# Editing a nanobody against a bacterial DUF4258 domain-containing protein

Target, a bacterial DUF4258 domain-containing protein: MNKASKHCNIEEGLNFSSKALEHMDERARHVPVQTLQDAIRYGEALPDPRGTSATMYYTTMYKNKKCYNLEVLYNEATNTVYHFEYARKAMGNLPKINK

Starting nanobody, numbered sequentially rather than by an antibody scheme: QVQLVESGGGLVQPGGSLRLSCVASGFTFSSYSGLIMGWFRQAPGKEREGLSRIISGSGTYTSYSDSVKGRFTISRDNAKNTVYLQMNSLKPEDTAVYYCARLQYALLGSDRVDYWGQGTQVTVSS

In silico complex, binder last:
């Protein structure tokens, strides 16, 4: 099974929790759906820090030619984004992920 | 009930070093993959600022604000349920109350903290 097969539901779009949908409707918080899909496909996957069965994906994104850190909390079973945020340097950049 | 208790603060000369400890109770570091712990500080008359965070995952992921990068090192010891901040090359500007925190998310600001510690005073005097 390849990466696309693991996340086949995201190819048809994403569902959003009520809170995440509010942020999608705010210009200052909006992240294009394709950028969220790319984070889920290619981002570094860690368990939800709050201990749910969802997965937190970390990656970068570009907006207006500036680079931002991006986090996306996604539940594969329901194809639902529960949380996403991007920021430049609130407490420094996320470090390179060591394997 | 979750508690975070910092220690290791004190008075130190410029250029000196201190190691802060933060002992956690009410949860176990090793039982939370993806756990985010951080260090913050607040100087008199200033807003609380984030300094460093450490994320548990398939490895250990750390990050630092520009103001402390290269001088401060965050680490943890799961067996002791403790996170540390090694502070080197201290400056008078580092004088503040230092807080340990458990973060809900890695990005975005002050309202992403689940629990704050009580704080420990660090004073760097010339």

Nothing here is measured: all structures and effects on binding are computed predictions.

## 1. Y32N and Y61I

The candidate carrying Y32N in CDR1 and Y61I in CDR2 is a better predicted binder than the starting nanobody. Y32 has no steady target contact, whereas N32 grazes target L46 and P47. Position 61 trades a hydrogen bond to target E44 for packing against target L46 and P95, a nonpolar surface that plausibly suits isoleucine.

The pose also shifts. Binder R53 and S63 gain hydrogen bonds to the backbone of target A90 and M91, respectively, and S63 rests against target G92, while binder S33 loses its packing against target P47. Neither edit can be credited alone, and both enter the parent sequence, the design on which further edits are made.

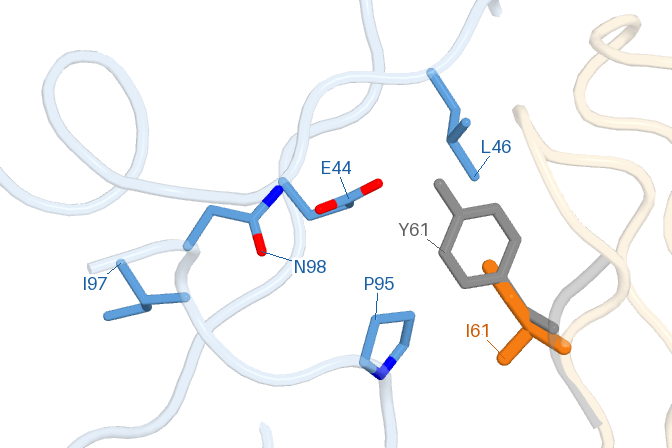
Y61I near target E44, L46 and P95, with the old side chain in gray, the new one in orange and target residues in blue. In every panel, a dashed line is a polar contact in that particular model; the text follows the consensus of the predictions, so the two can differ.

## 2. G34M and Y105E

Combining G34M in CDR1 with Y105E in CDR3 is predicted to be strongly deleterious. In the parent sequence, G34 lightly touches target L46, P47 and P49, while Y105 hydrogen-bonds to target R50 and lies against M56 and H83. The candidate has no reliable pose, so any explanation is an inference: methionine may crowd the loop, and glutamate cannot reproduce the packing of an aromatic ring.

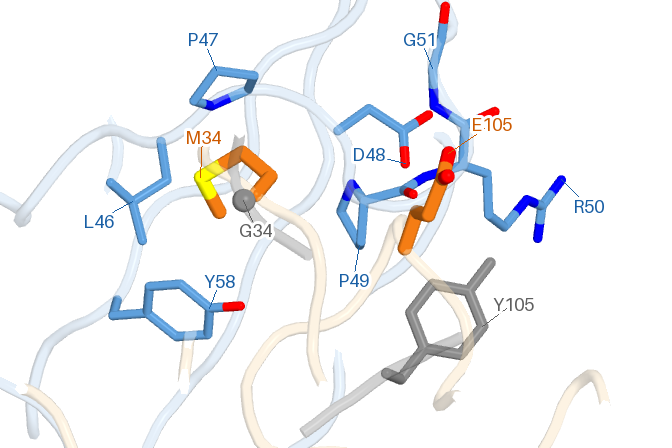
Y105E and G34M overlaid on the parent pose, with target L46, P47, P49 and R50.

## 3. G34P and L108N

G34P with the CDR3 edit L108N gives a much poorer predicted binder, which cannot be placed on the target with confidence. Proline restricts the backbone where glycine skirts target L46 and P47. Asparagine puts a polar amide in place of the leucine that rests against target E85. Either change could be responsible.

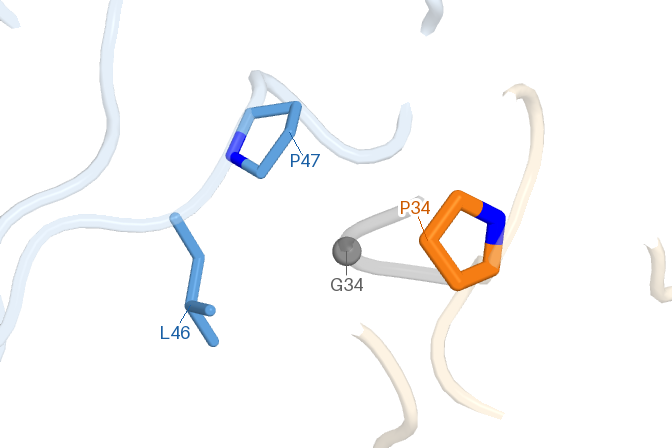
G34P overlaid on the parent pose, beside target L46 and P47.

## 4. N32S and Q104D

Together, N32S and the CDR3 edit Q104D are predicted to destabilize the complex severely. N32 only brushes target L46 and P47, while Q104 lies against target R50. An acid might be expected to suit that arginine, yet no dependable pose emerges. Aspartate is one methylene shorter than glutamine and may reach poorly, although serine's share of the loss is unknown.

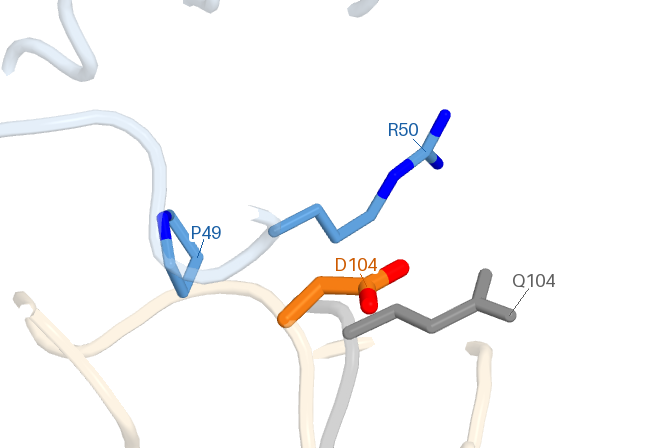
Q104D superimposed on the parent pose, with target P49 and R50.

## 5. Y105K and L107F

The CDR3 pair Y105K and L107F is far inferior by the score. L107 nestles among target N69, L70, E71, E85, Y86 and L94, and its backbone hydrogen-bonds to E71. Phenylalanine may be too large for that space, while lysine removes the ring at 105 and brings positive charge near target R50. The modelled placement is too uncertain to confirm either idea.

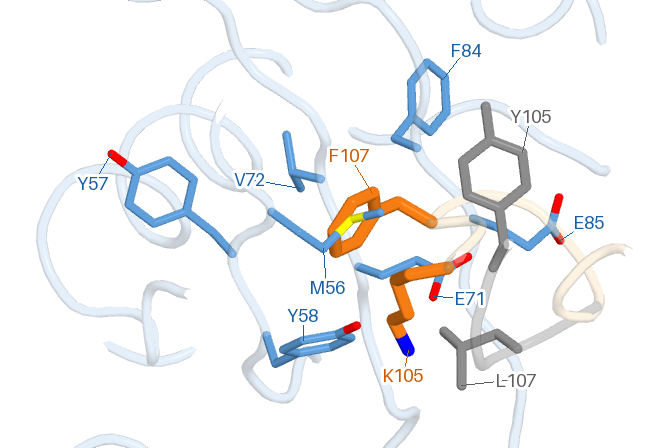
L107F and Y105K overlaid on the parent pose, with target M56, Y58, E71 and E85.

## 6. S33D and I36L

S33D and I36L, both in CDR1, are predicted to be highly deleterious, leaving no well-defined complex. S33 sits at the edge of target P47, D48 and P49, where an aspartate could be repelled by D48. I36 leans on target P49, and leucine, although similar in size, branches differently and may fit the proline less well.

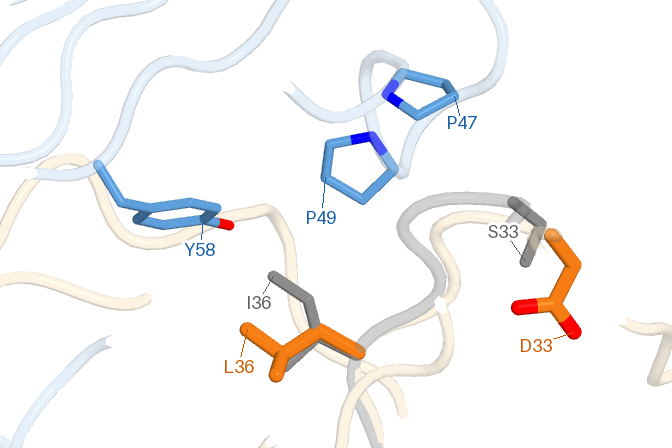
S33D and I36L placed on the parent pose, near target P47, P49 and Y58.

## 7. N32F and R53I

With N32F and the CDR2 edit R53I, the candidate is a poorer predicted binder. The pose shifts, and F32 makes only glancing contact with target P49, R50 and G51. I53 keeps the arginine's packing against target M91, but its side chain cannot hydrogen-bond to the backbone of target A90. Binder S63 and Y64 also lose hydrogen bonds to the target M91 backbone, and S63 no longer packs against target G92. The added nonpolar surface apparently fails to offset these losses.

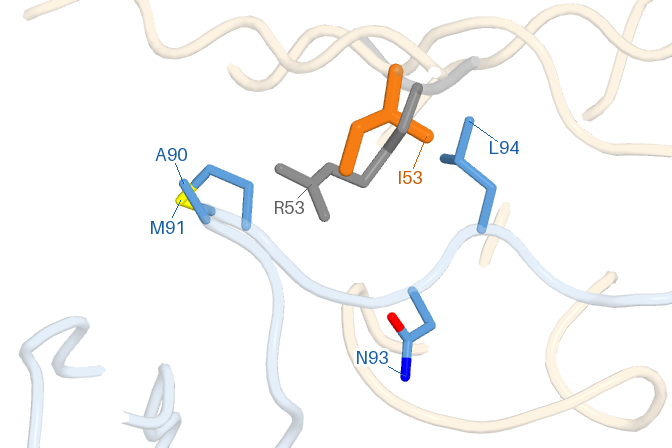
R53I with target A90, M91, N93 and L94.

## 8. I36V and Q104D

Pairing I36V with Q104D is predicted to destabilize the complex greatly, and no trustworthy pose results. Both edits shorten a contacting side chain, I36 against target P49 and Q104 against target R50. Lost reach toward these adjacent residues is a possible cause.

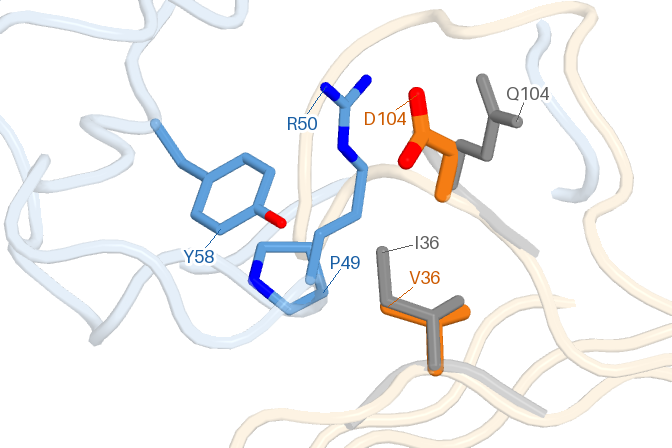
Q104D and I36V overlaid on the parent pose, with target P49, R50 and Y58.

## 9. G34F and Y105D

A much poorer predicted binder results from G34F and Y105D, and its position on the target is unresolved. The edits add a ring where glycine lies close to target P47 and P49, and remove the ring that covers target M56 and H83. Crowding at one site and a gap at the other could both contribute.

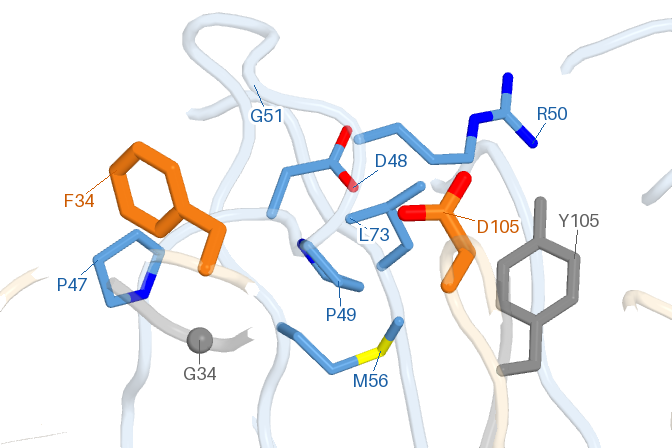
G34F and Y105D superimposed on the parent pose, with target P47, P49, R50 and M56.

## 10. Y105D and D114N

Y105D with D114N, also in CDR3, is far inferior by the score and yields no reliable pose. D114 has no steady target contact, so the likelier cause is the loss of the tyrosine's packing and its hydrogen bond to target R50. An effect of D114N on loop shape cannot be excluded.

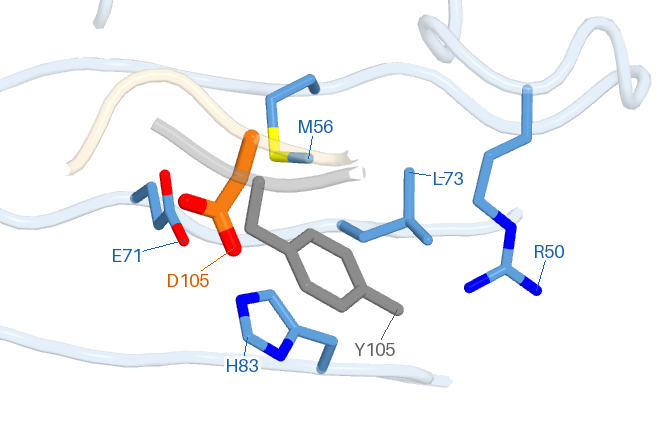
Y105D overlaid on the parent pose, among target R50, M56, E71 and H83.

## 11. L107Y and L108A

The neighboring edits L107Y and L108A are predicted to be strongly deleterious. Tyrosine brings a larger, partly polar side chain to the leucine site beside target L70, E71 and L94. Alanine removes most of the side chain that meets target E85. With the pose uncertain, poor shape matching is only a tentative explanation.

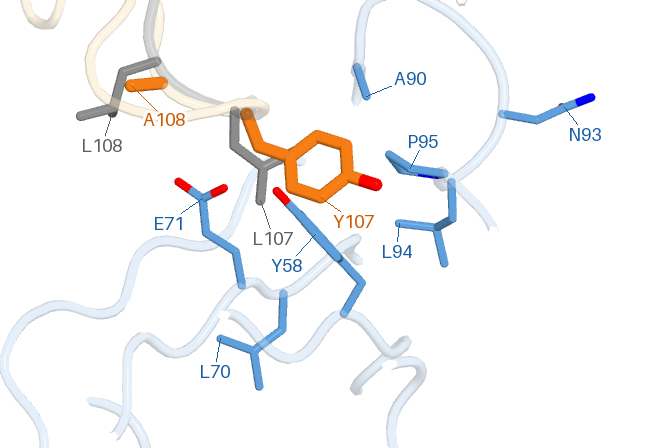
L107Y and L108A with target Y58, L70, E71 and L94.

## 12. G34M and Q104W

G34M plus Q104W is predicted to destabilize the complex sharply, and no clear binding arrangement emerges. Both add bulk along the target stretch from L46 to R50, where the parent sequence offers a glycine and a slender glutamine. There may be too little room for one or both replacements.

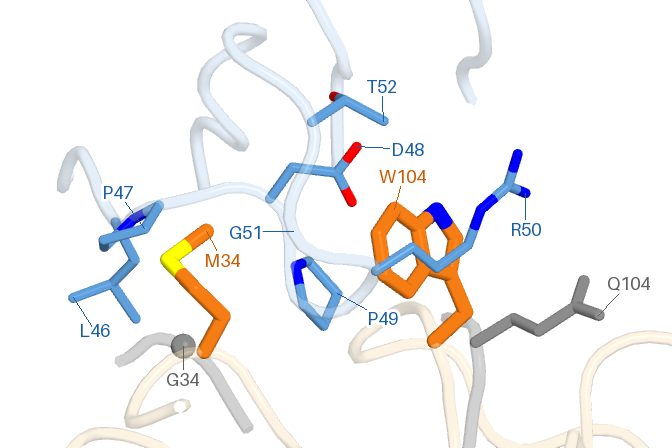
G34M and Q104W placed on the parent pose, along target L46 to T52.

## 13. G34R and A106S

The candidate with G34R and the CDR3 edit A106S is a far poorer predicted binder, without a dependable pose. Arginine again puts a large side chain beside target P47 and P49. A106 contacts target Y58 and hydrogen-bonds through its backbone to target E71. Serine could keep that bond, but its hydroxyl may be poorly accommodated against the ring.

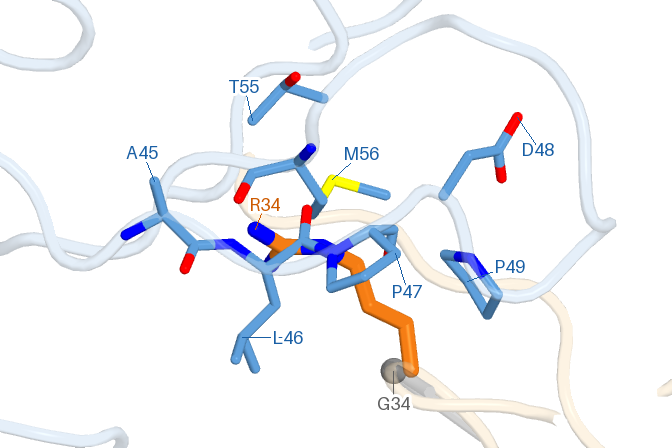
G34R overlaid on the parent pose, near target L46, P47, D48 and P49.

## 14. I61Y and Q104D

Reverting I61Y while adding Q104D is predicted to be highly deleterious, and the nanobody's placement becomes uncertain. The reversion removes the isoleucine that meets target L46 and P95, and aspartate shortens the side chain facing target R50. Q104D now accompanies large losses with three different partners, which implicates it without isolating it.

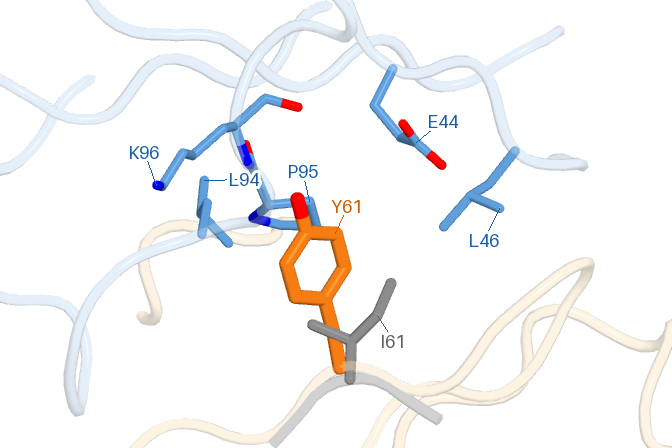
I61Y superimposed on the parent pose, with target E44, L46 and P95.

## 15. I55W and Q104E

By the score, I55W in CDR2 with Q104E is far inferior to the parent sequence. I55 lightly touches target L46, Y58 and L94, and tryptophan may overfill that space. Glutamate keeps glutamine's length and adds a charge complementary to target R50, so it has no obvious chemical drawback. No reliable pose is available, and the two effects cannot be separated.

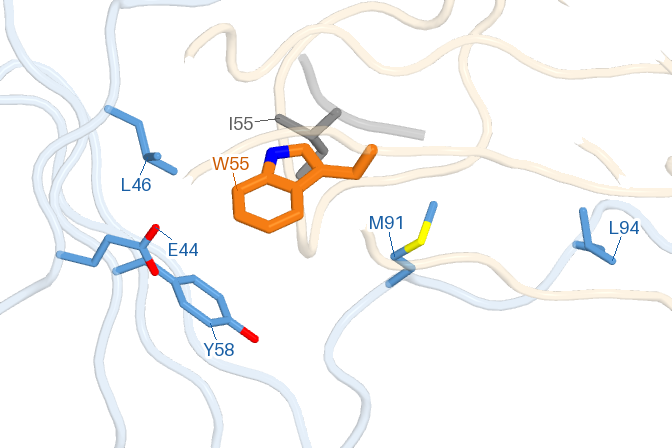
I55W with target L46, Y58, M91 and L94.

## 16. Y105L and L107R

Y105L and L107R are predicted to destabilize the complex severely, leaving its geometry unresolved. Leucine at 105 lacks both the flat ring and the hydroxyl of tyrosine. Arginine at 107 might in principle pair with target E71 or E85, but leucine packs closely against those residues, and a long, charged side chain may not fit.

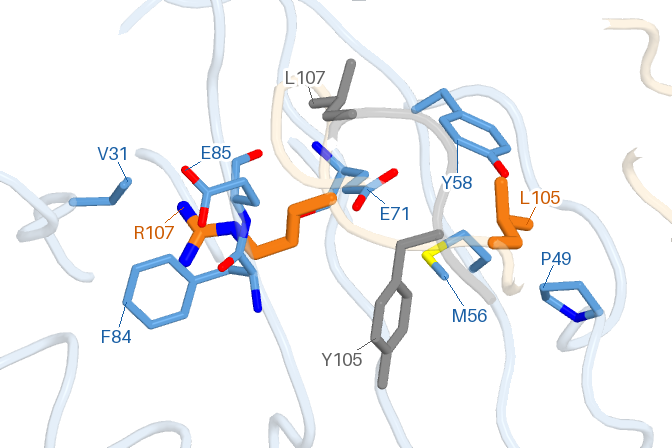
L107R and Y105L overlaid on the parent pose, with target M56, Y58, E71 and E85.

## 17. N32Y and S33G

The reversion N32Y, combined with S33G, gives a much poorer predicted binder with no settled pose. N32 and S33 only skim target L46 to P49, so their contacts do not explain a loss this large. A change in CDR1 shape or flexibility is one possibility.

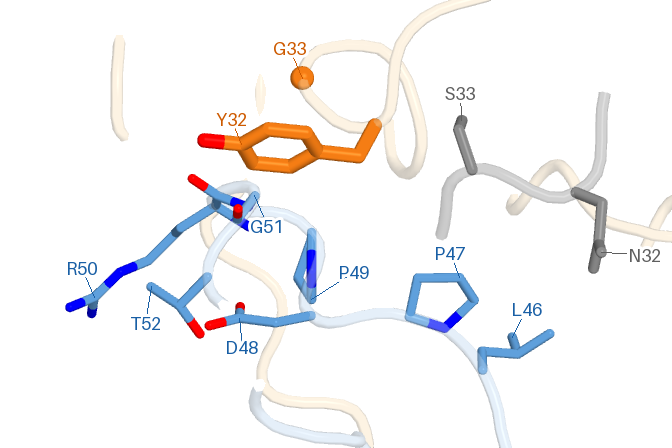
N32Y and S33G placed on the parent pose, along target L46 to T52.

## 18. T62K and Q104E

T62K in CDR2 with Q104E is predicted to be beneficial. E104 retains the packing against target R50 and adds a salt bridge to it. Position 62 stays peripheral, exchanging a light touch on target N93 for similar contact with A90, M91 and G92. Binder N32 gains hydrogen bonds to the backbone of target D48 and P49. In exchange, binder R53 loses its hydrogen bond to target A90, and binder I61 and S63 lose their packing against target P95 and G92, respectively.

The salt bridge is a plausible source of the gain, although neither edit is isolated. The result also suggests that tryptophan is the main liability in candidate 15. Both edits join the parent sequence.

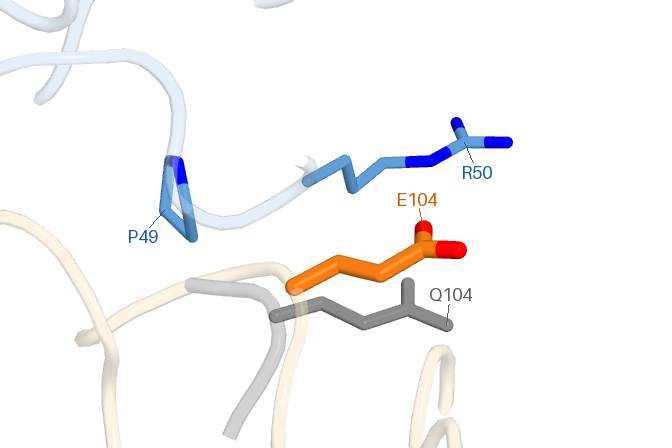
Q104E beside target P49 and R50.

## 19. G34Y and S56I

Against the updated parent sequence, G34Y with the CDR2 edit S56I is predicted to be strongly deleterious, and no reliable pose is found. S56 has no steady target contact, whereas G34 still borders target L46, P47 and P49. As with the other replacements of this glycine, crowding or an altered backbone could be responsible, though S56I may contribute.

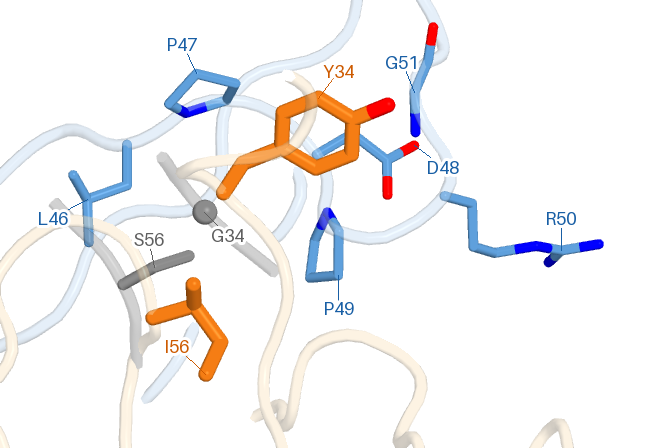
G34Y and S56I overlaid on the parent pose, with target L46 to G51.

## What the predictions favor

The best design is candidate 18, which carries Y32N, Y61I, T62K and Q104E. It is a far better predicted binder than the starting nanobody, and its interface is modelled with moderate confidence.

Final sequence: QVQLVESGGGLVQPGGSLRLSCVASGFTFSSNSGLIMGWFRQAPGKEREGLSRIISGSGTIKSYSDSVKGRFTISRDNAKNTVYLQMNSLKPEDTAVYYCARLEYALLGSDRVDYWGQGTQVTVSS

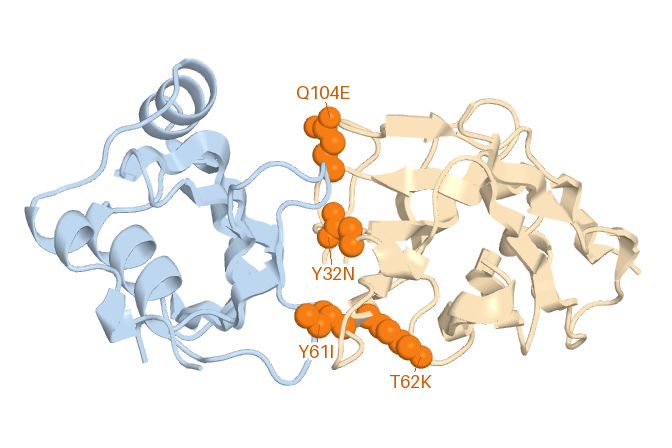
The final complex, with the target in pale blue, the binder in pale orange and side chains that differ from the start as orange spheres.

CDR3 carries much of the modelled interface. The predictions favor glutamate at binder position 104, long enough to both pack and pair with target R50, and tyrosine at 105 against target M56 and H83. They also favor a small alanine at 106 against target Y58 and leucine at 107 among target N69, E71, E85, Y86 and M91. Both of these binder residues hydrogen-bond through their backbones to target E71.

Around this core, the favored design uses asparagine at 32 to hydrogen-bond to the backbone of target D48 and P49, and keeps glycine at 34. Branched nonpolar side chains supply packing, with binder I36 on target P49 and binder I55 on target L46 and Y58, while framework S63 meets target A90. Binder I61 and K62 arrive in beneficial pairs, but their individual value is unknown. Binder R112 remains near the like charge of target K19, an untested possible weakness.

The predictions disfavor candidates that replace binder G34, remove the ring at 105, enlarge 55 or 107, or place aspartate or tryptophan at 104. Because all edits come in pairs, these are patterns rather than isolated effects. They suggest preserving the close fit along target L46 to R50 and around target E71, and adding complementary charge where the side chain's length already suits the site.